Reshaping a minibinder for a DUF433 protein

The starting design is a 91-residue minibinder that lays its third helix against a largely helical patch of its target, a DUF433 domain-containing protein from Bacteroidota. Its first helix, third strand and nearby loops line the edges. Every structure and binding effect described here is computed, not measured.

Target: MNNWKNYIVSNEDVLSGKPAIAGTRISVEHIIDLLAQGWNEQQILENYPRLKQEHLTAVFSYIQECMQDGLLYDLVK

Starting binder: SYELTPEQKEVQAHFLELREKILKAKSEEEMEKLLTDFGKENPMSVTITDKEITITMNGTTVTYPKSRDKSPKSYIKNFAVALRLLFRLNQ

Folding the sequences together gives this model.
């Protein structure tokens, strides 16, 4: 796991403040939707060339912290 | 590149079947039974309390709160995320 704070940002001007991968318009929620559809990480990286392995690691680190803090409800509505 | 083990690939394939069953479920009780049965049908366990769902595979555990809206989509999304986190922590 890595320090997700370097990779995931919330900015009210981008995606209405939803957590997103820095430098992109790809939200954490969107990644969760792909996983829910059955996508694996390789499929995600192949279809989103702007994403690197460390971005997905950051998403899972963020999710793990949200689960521990009870904030997951806001990510996966 | 992160790659699933053969055991994890099989569980992931079974998740796709589970997803279809949960989407057709008519109650929270039915969805939760589908999840606990999934744990029994795969090399893992799924335990559900009033507030939390716990999944365990190969000695690694992930616990997450139950969704507030109780919808099939929220159950699927939460479980999918938890399952994939479990896979990562297992490696």
């Amino acid at each position: 796991m890595n320090n997700w704070k370097n990779y995931i940002v919330s900015n009210e001007d981008v995606l209405s403040g939803k957590p997103a991968i820095a430098g992109t318009r790809i939200s954490v929620e969107h990644i969760i939707d792909l996983l829910a559809q059955g996508w694996n990480e390789q499929q995600i990286l192949e279809n989103y060339p702007r994403l690197k392995q460390e971005h997905l690691t950051a998403v899972f680190s963020y999710i793990q912290e949200c689960m521990q803090d009870g904030l997951l409800y806001d990510l996966v509505k | 590149s992160y790659e699933l083990t053969p055991e994890q690939k099989e569980v992931q394939a079974h998740f796709l079947e589970l997803r279809e069953k949960i989407l057709k479920a008519k109650s929270e009780e039915e969805m939760e039974k589908l999840l606990t049965d999934f744990g029994k049908e795969n090399p893992m366990s799924v335990t559900i309390t009033d507030k939390e769902i716990t999944i365990t595979m190969n000695g690694t555990t992930v616990t997450y709160p139950k969704s507030r809206d109780k919808s099939p989509k929220s159950y699927i999304k939460n479980f999918a995320v938890a399952l994939r986190l479990l896979f990562r922590l297992n490696q």

Each step makes one or more swaps in the incumbent, the best binder so far, and is compared with it.

Does I76V/R84L/R88S strengthen binding? Prediction: no, binding gets much weaker. No reliable complex emerges. In the starting binder, Ile76 only grazes the target's Ala36, but Arg84 hydrogen-bonds to the target's Trp39 backbone and Arg88 forms a salt bridge with its Glu41. Losing the arginines is the likely cost, though the swaps cannot be separated.

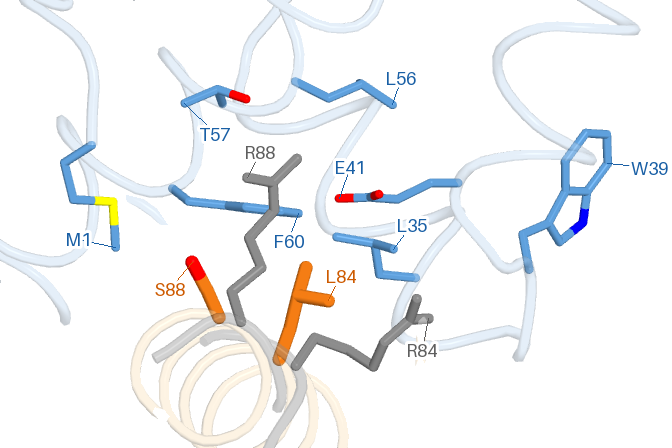
R88S and R84L near the target's Trp39, Glu41 and Phe60, with old side chains gray, new ones orange and target residues blue. Dashes in these pictures mark polar contacts in a single prediction; the text follows the consensus of the predictions, so the two can differ.

Is binding better after R88H, or not? Prediction: not, it's worse. Besides pairing with the target's Glu41, the binder's Arg88 hydrogen-bonds to Thr57 and rests on Phe60. Histidine keeps Phe60 and touches the target's Met1, but loses both polar links, probably because it is shorter and mostly uncharged.

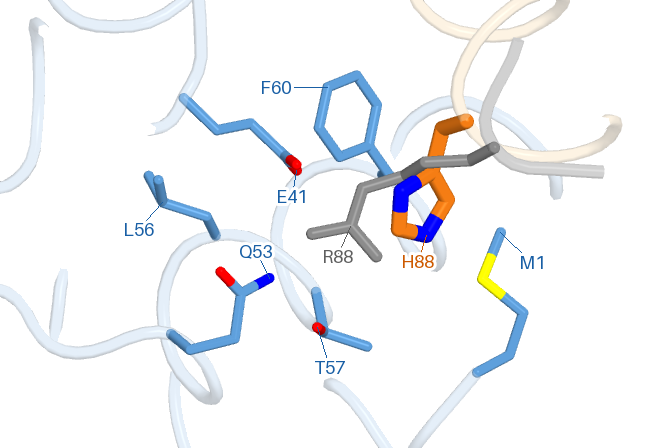
R88H beside the target's Glu41, Thr57 and Phe60.

Does Y2F/Q12E/L85I reduce binding? Prediction: yes, sharply. The binder's Phe2 still meets the target's Glu41, and position 12 stays peripheral. Ile85 keeps leucine's contacts with the target's Phe60, Gln64 and Met67 and adds Ile63. A little packing is lost elsewhere, but the contacts do not explain so large a drop.

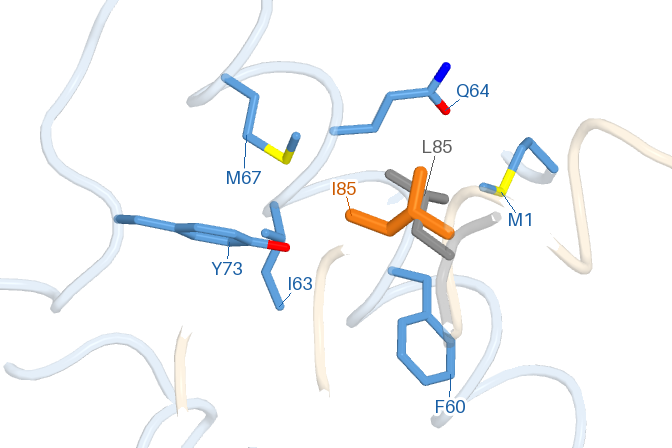
L85I among the target's Phe60, Ile63, Gln64 and Met67.

Is R88E better, worse or the same as the incumbent? Prediction: far worse. The binder has no dependable placement. A negative charge replaces the positive one that paired with the target's Glu41, plausibly turning attraction into repulsion.

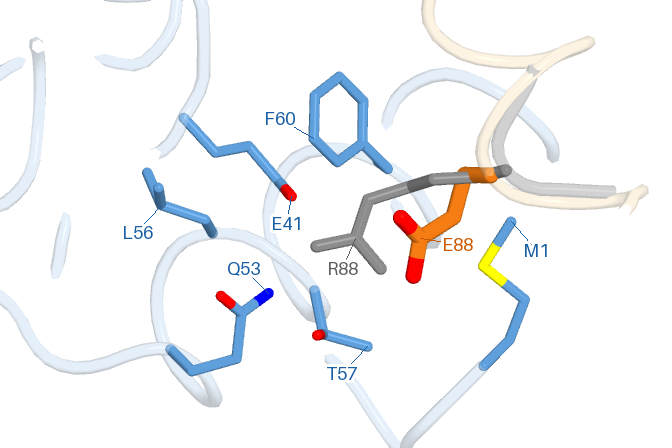
R88E near the target's Glu41 and Thr57.

Does L85Q help or hurt? Prediction: it hurts badly. The binder's Leu85 lies against the target's Phe60, Gln64 and Met67, and with glutamine the docking becomes uncertain. A polar amide is probably costly to bury on this mostly greasy surface.

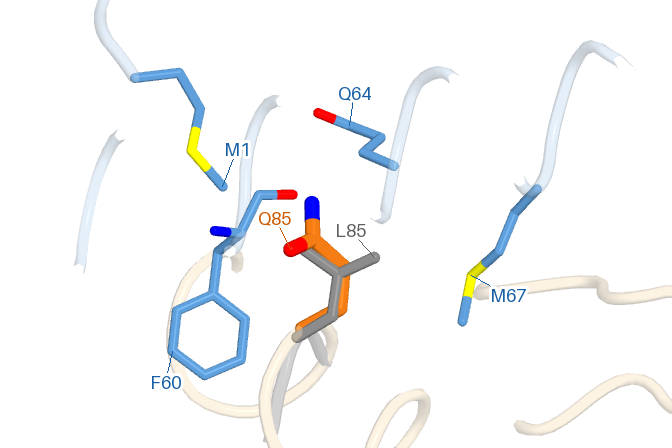
L85Q laid onto the earlier pose, with the target's Phe60, Gln64 and Met67.

What is the impact of L16Q/R68V/K77R on binding? Prediction: strongly negative. No credible complex forms. Beforehand, the binder's Leu16 only brushes the target, Arg68 leans on the target's Tyr73, and Lys77 pairs with its Asp33. Arginine preserves the charge at 77 with a bulkier tip, but this step cannot assign blame.

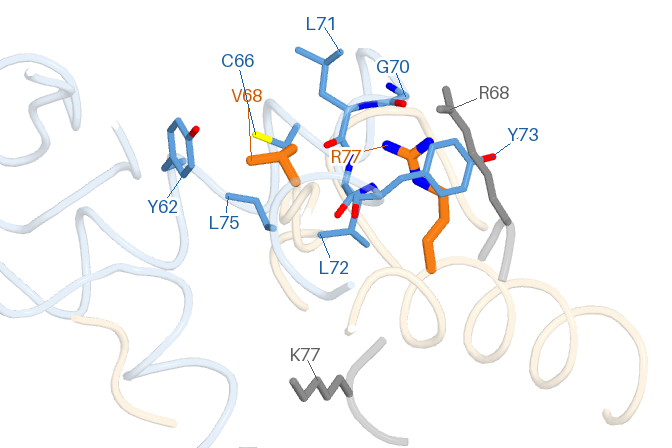
K77R and R68V laid onto the earlier pose, with the target's Leu71, Leu72 and Tyr73.

Does R84E strengthen binding? Prediction: no, it weakens it. Glutamate still packs on the target's Leu35 and Phe60, as the binder's Arg84 did. However, it loses the hydrogen bond to the target's Trp39 backbone and sits near the similarly charged Glu41. The position seems to need a hydrogen-bond donor as well as a carbon stem.

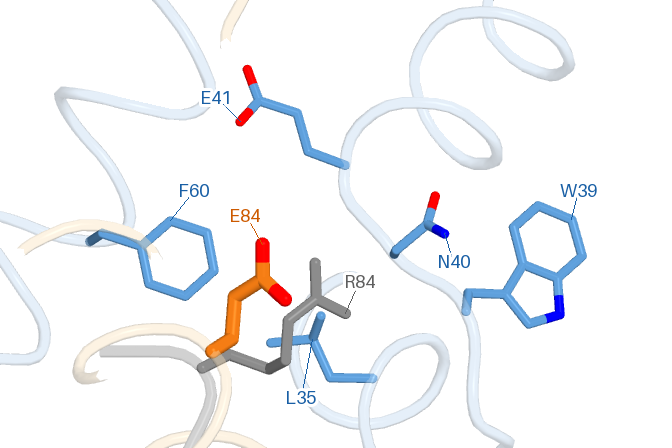
R84E beside the target's Leu35, Trp39, Glu41 and Phe60.

Is binding better after Q12N/K66Y/N78M, or not? Prediction: better, yes. The binder's Asn78 hardly reached the target, whereas Met78 nestles against its Leu72, Tyr73 and Val76. The binder's Asn12 stays marginal, and Tyr66 only skims the target's Tyr73, whose hydrogen bond shifts from the binder's backbone at 66 to Pro65. A flexible, nonpolar methionine suits this hydrophobic patch, though the gain belongs to the swaps as a group. This becomes the incumbent.

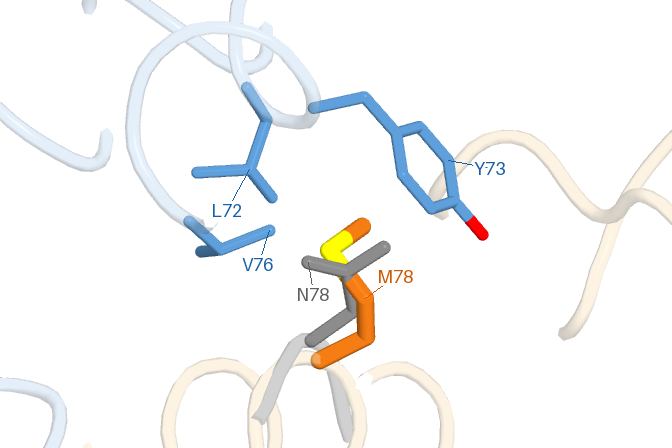
N78M against the target's Leu72, Tyr73 and Val76.

Does S1R/F15L/R84L reduce binding? Prediction: yes, greatly. The binder settles in a different pose. Its first residue loses a backbone hydrogen bond to the target's Gln53, and position 15 moves from the target's Ala36 and Gly38 to Leu72. Leu84 cannot make arginine's hydrogen bonds to the target's Gly38 and Trp39 backbone, which may help unseat the helix.

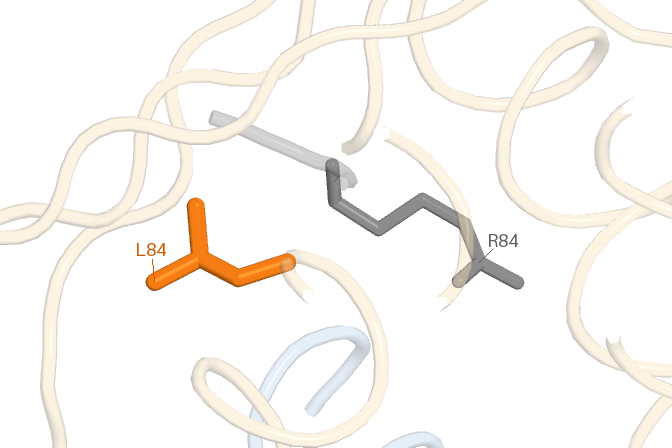
R84L with the old binder laid onto the new pose, where no target residue is close enough to draw.

Is V81K better, worse or the same as the incumbent? Prediction: much worse. The binder's Val81 fits against the target's Ile32 and Ile63, and the lysine variant finds no convincing fit. Burying a long, charged side chain among hydrocarbons is the probable penalty.

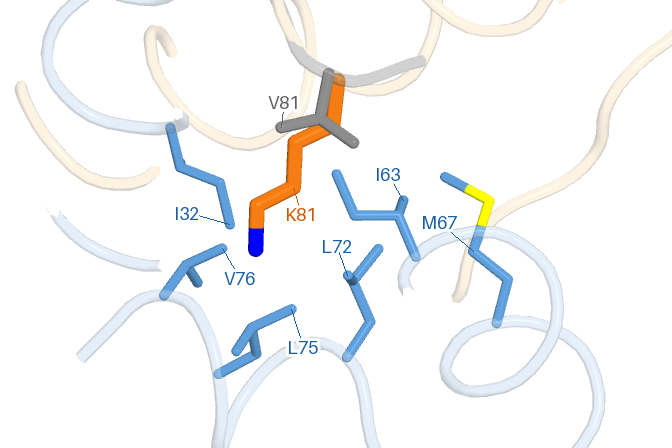
V81K laid onto the earlier pose, among the target's Ile32, Ile63 and Leu72.

Does V62T help or hurt? Prediction: it hurts a great deal. The binder's Val62, on the third strand, touches the target's Met67. Threonine has nearly the same shape but trades a methyl for a hydroxyl, and the complex becomes unreliable. That suggests polarity is unwelcome here, at the interface or within the binder's own fold.

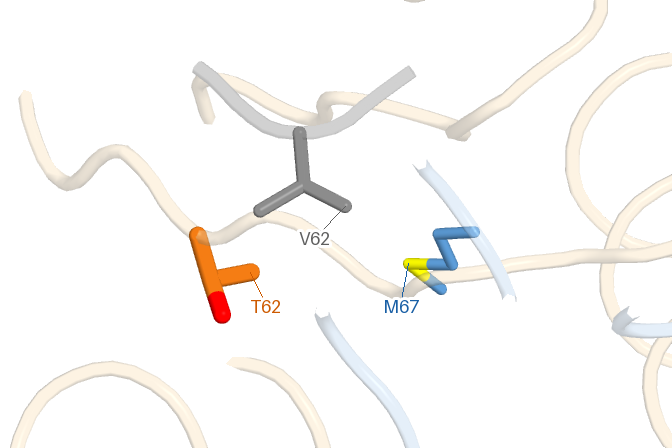
V62T laid onto the earlier pose, next to the target's Met67.

What is the impact of Y66K on binding? Prediction: strongly positive. The restored lysine makes no lasting target contact, so the benefit appears indirect. The binder's Pro65 and Lys70 let go of the target's Tyr73, while Arg68 returns to that ring and gains a salt bridge with the target's Asp74. The binder's Tyr64 also regains the target's Leu72. Tyrosine at 66 may have held the loop in a poorer arrangement. This is the new incumbent, carrying Q12N/N78M forward.

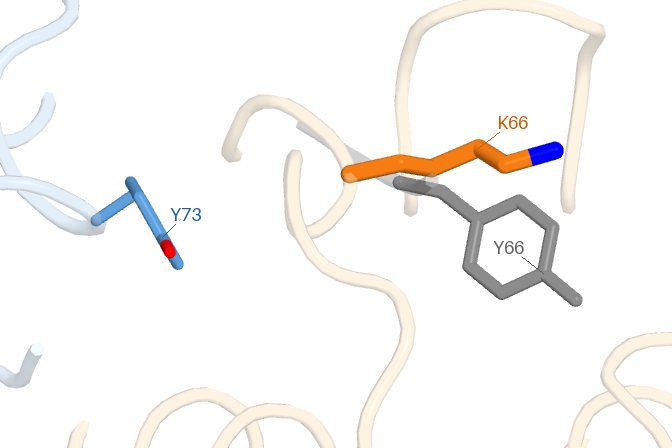
Y66K near the target's Tyr73.

Does R19Q/K77H/R88Y strengthen binding? Prediction: no, binding gets far weaker. No trustworthy pose remains. The swaps remove the side chains that link the binder to the target's Ala36 backbone, Asp33 and Glu41, respectively. Lost positive charge facing an acidic surface is a reasonable explanation, with no single swap isolated.

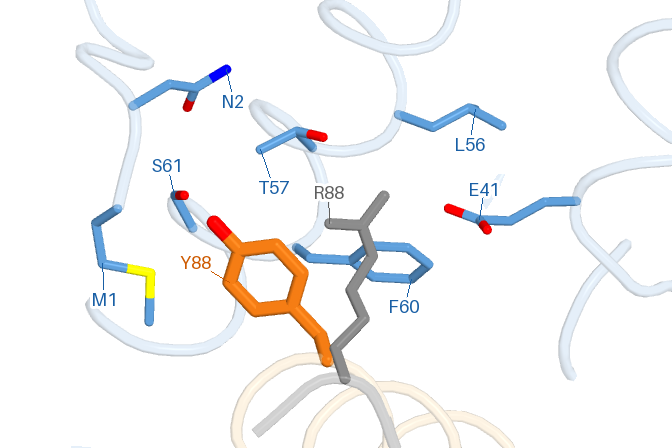
R88Y near the target's Glu41, Thr57 and Phe60.

Is binding better after S74F/A80M/V81M, or not? Prediction: not, it's much worse. Each larger side chain touches more of the target: the binder's Phe74 and Met81 add Val76, and Met80 adds Leu35. Yet the binder's Phe15 loses the target's Ala36, and its Asp69 and Met78 lose links to the target's Tyr73. The extra bulk may crowd an already snug interface.

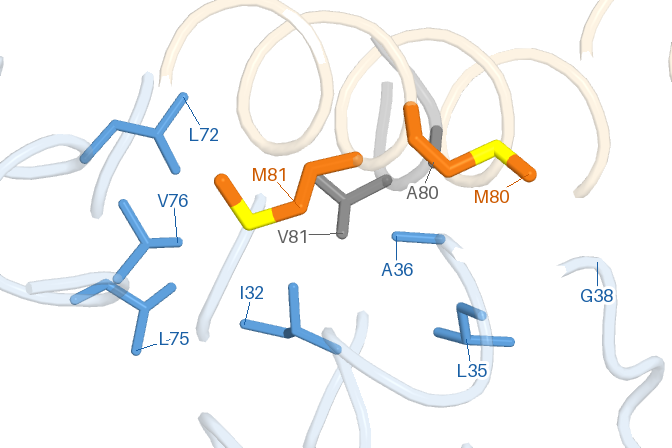
V81M and A80M beside the target's Ile32, Leu35, Ala36 and Val76.

Does R68V reduce binding? Prediction: yes, severely. The binder's Arg68 lies on the target's Tyr73 and pairs with its Asp74. Short, uncharged valine is poorly equipped for either job, and no firm placement is found. This swap may also have contributed to the drop with L16Q/R68V/K77R.

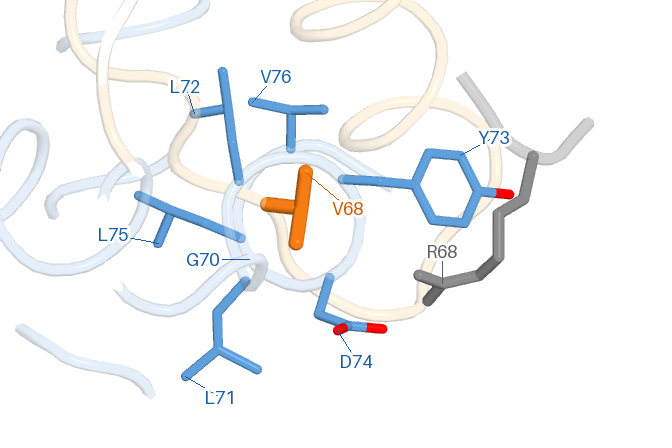
R68V laid onto the earlier pose, near the target's Tyr73 and Asp74.

Is R88G better, worse or the same as the incumbent? Prediction: far worse. Glycine removes the side chain that engaged the target's Glu41, Thr57 and Phe60, and may loosen the binder's helix too. The docking is again uncertain.

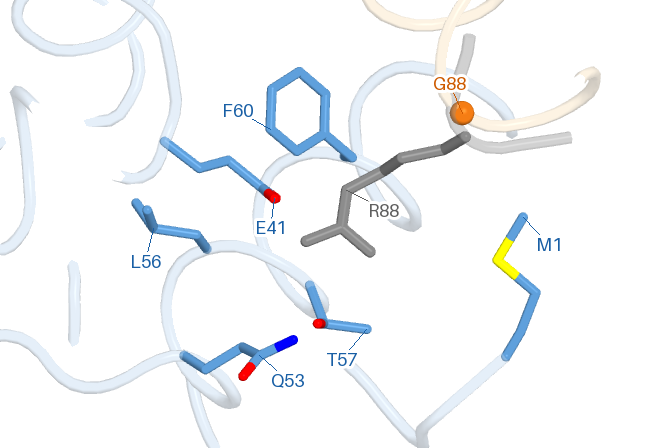
R88G near the target's Glu41, Thr57 and Phe60.

The best design overall is the starting binder plus Q12N/N78M, predicted to bind far better than the start, with a confidently modelled interface.

Final binder: SYELTPEQKEVNAHFLELREKILKAKSEEEMEKLLTDFGKENPMSVTITDKEITITMNGTTVTYPKSRDKSPKSYIKMFAVALRLLFRLNQ

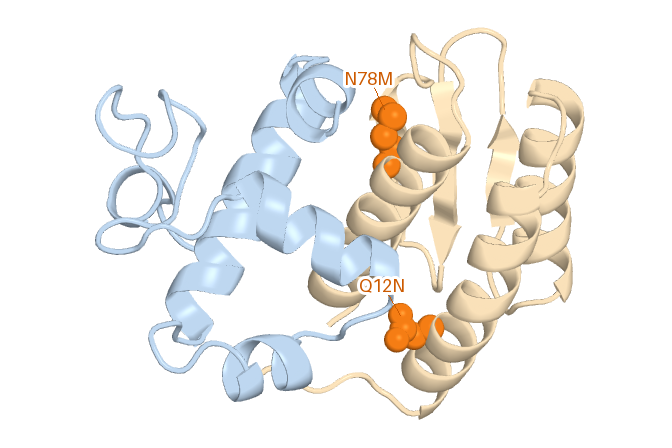
The final complex, with the target pale blue, the binder pale orange and side chains that differ from the start as orange spheres.

The predictions favor a close-fitting hydrophobic center edged with positive side chains. In the center, they favor the binder's Val81 against the target's Ile32 and Ile63, and its Leu85 and Val62 against the target's Met67. The binder's Met78 covers the target's Leu72, Tyr73 and Val76, although its benefit is never separated from Q12N.

Around the edge, they favor arginine at binder position 88 for the target's Glu41 and Thr57, at 84 for its Gly38 and Trp39 backbone, and at 68 for its Tyr73 and Asp74. The binder's Lys77 pairs with the target's Asp33, but is only tested alongside other swaps. They disfavor acids at binder positions 84 and 88, polar or charged groups at 62, 81 and 85, tyrosine in place of lysine at 66, and enlarging 74, 80 and 81 together.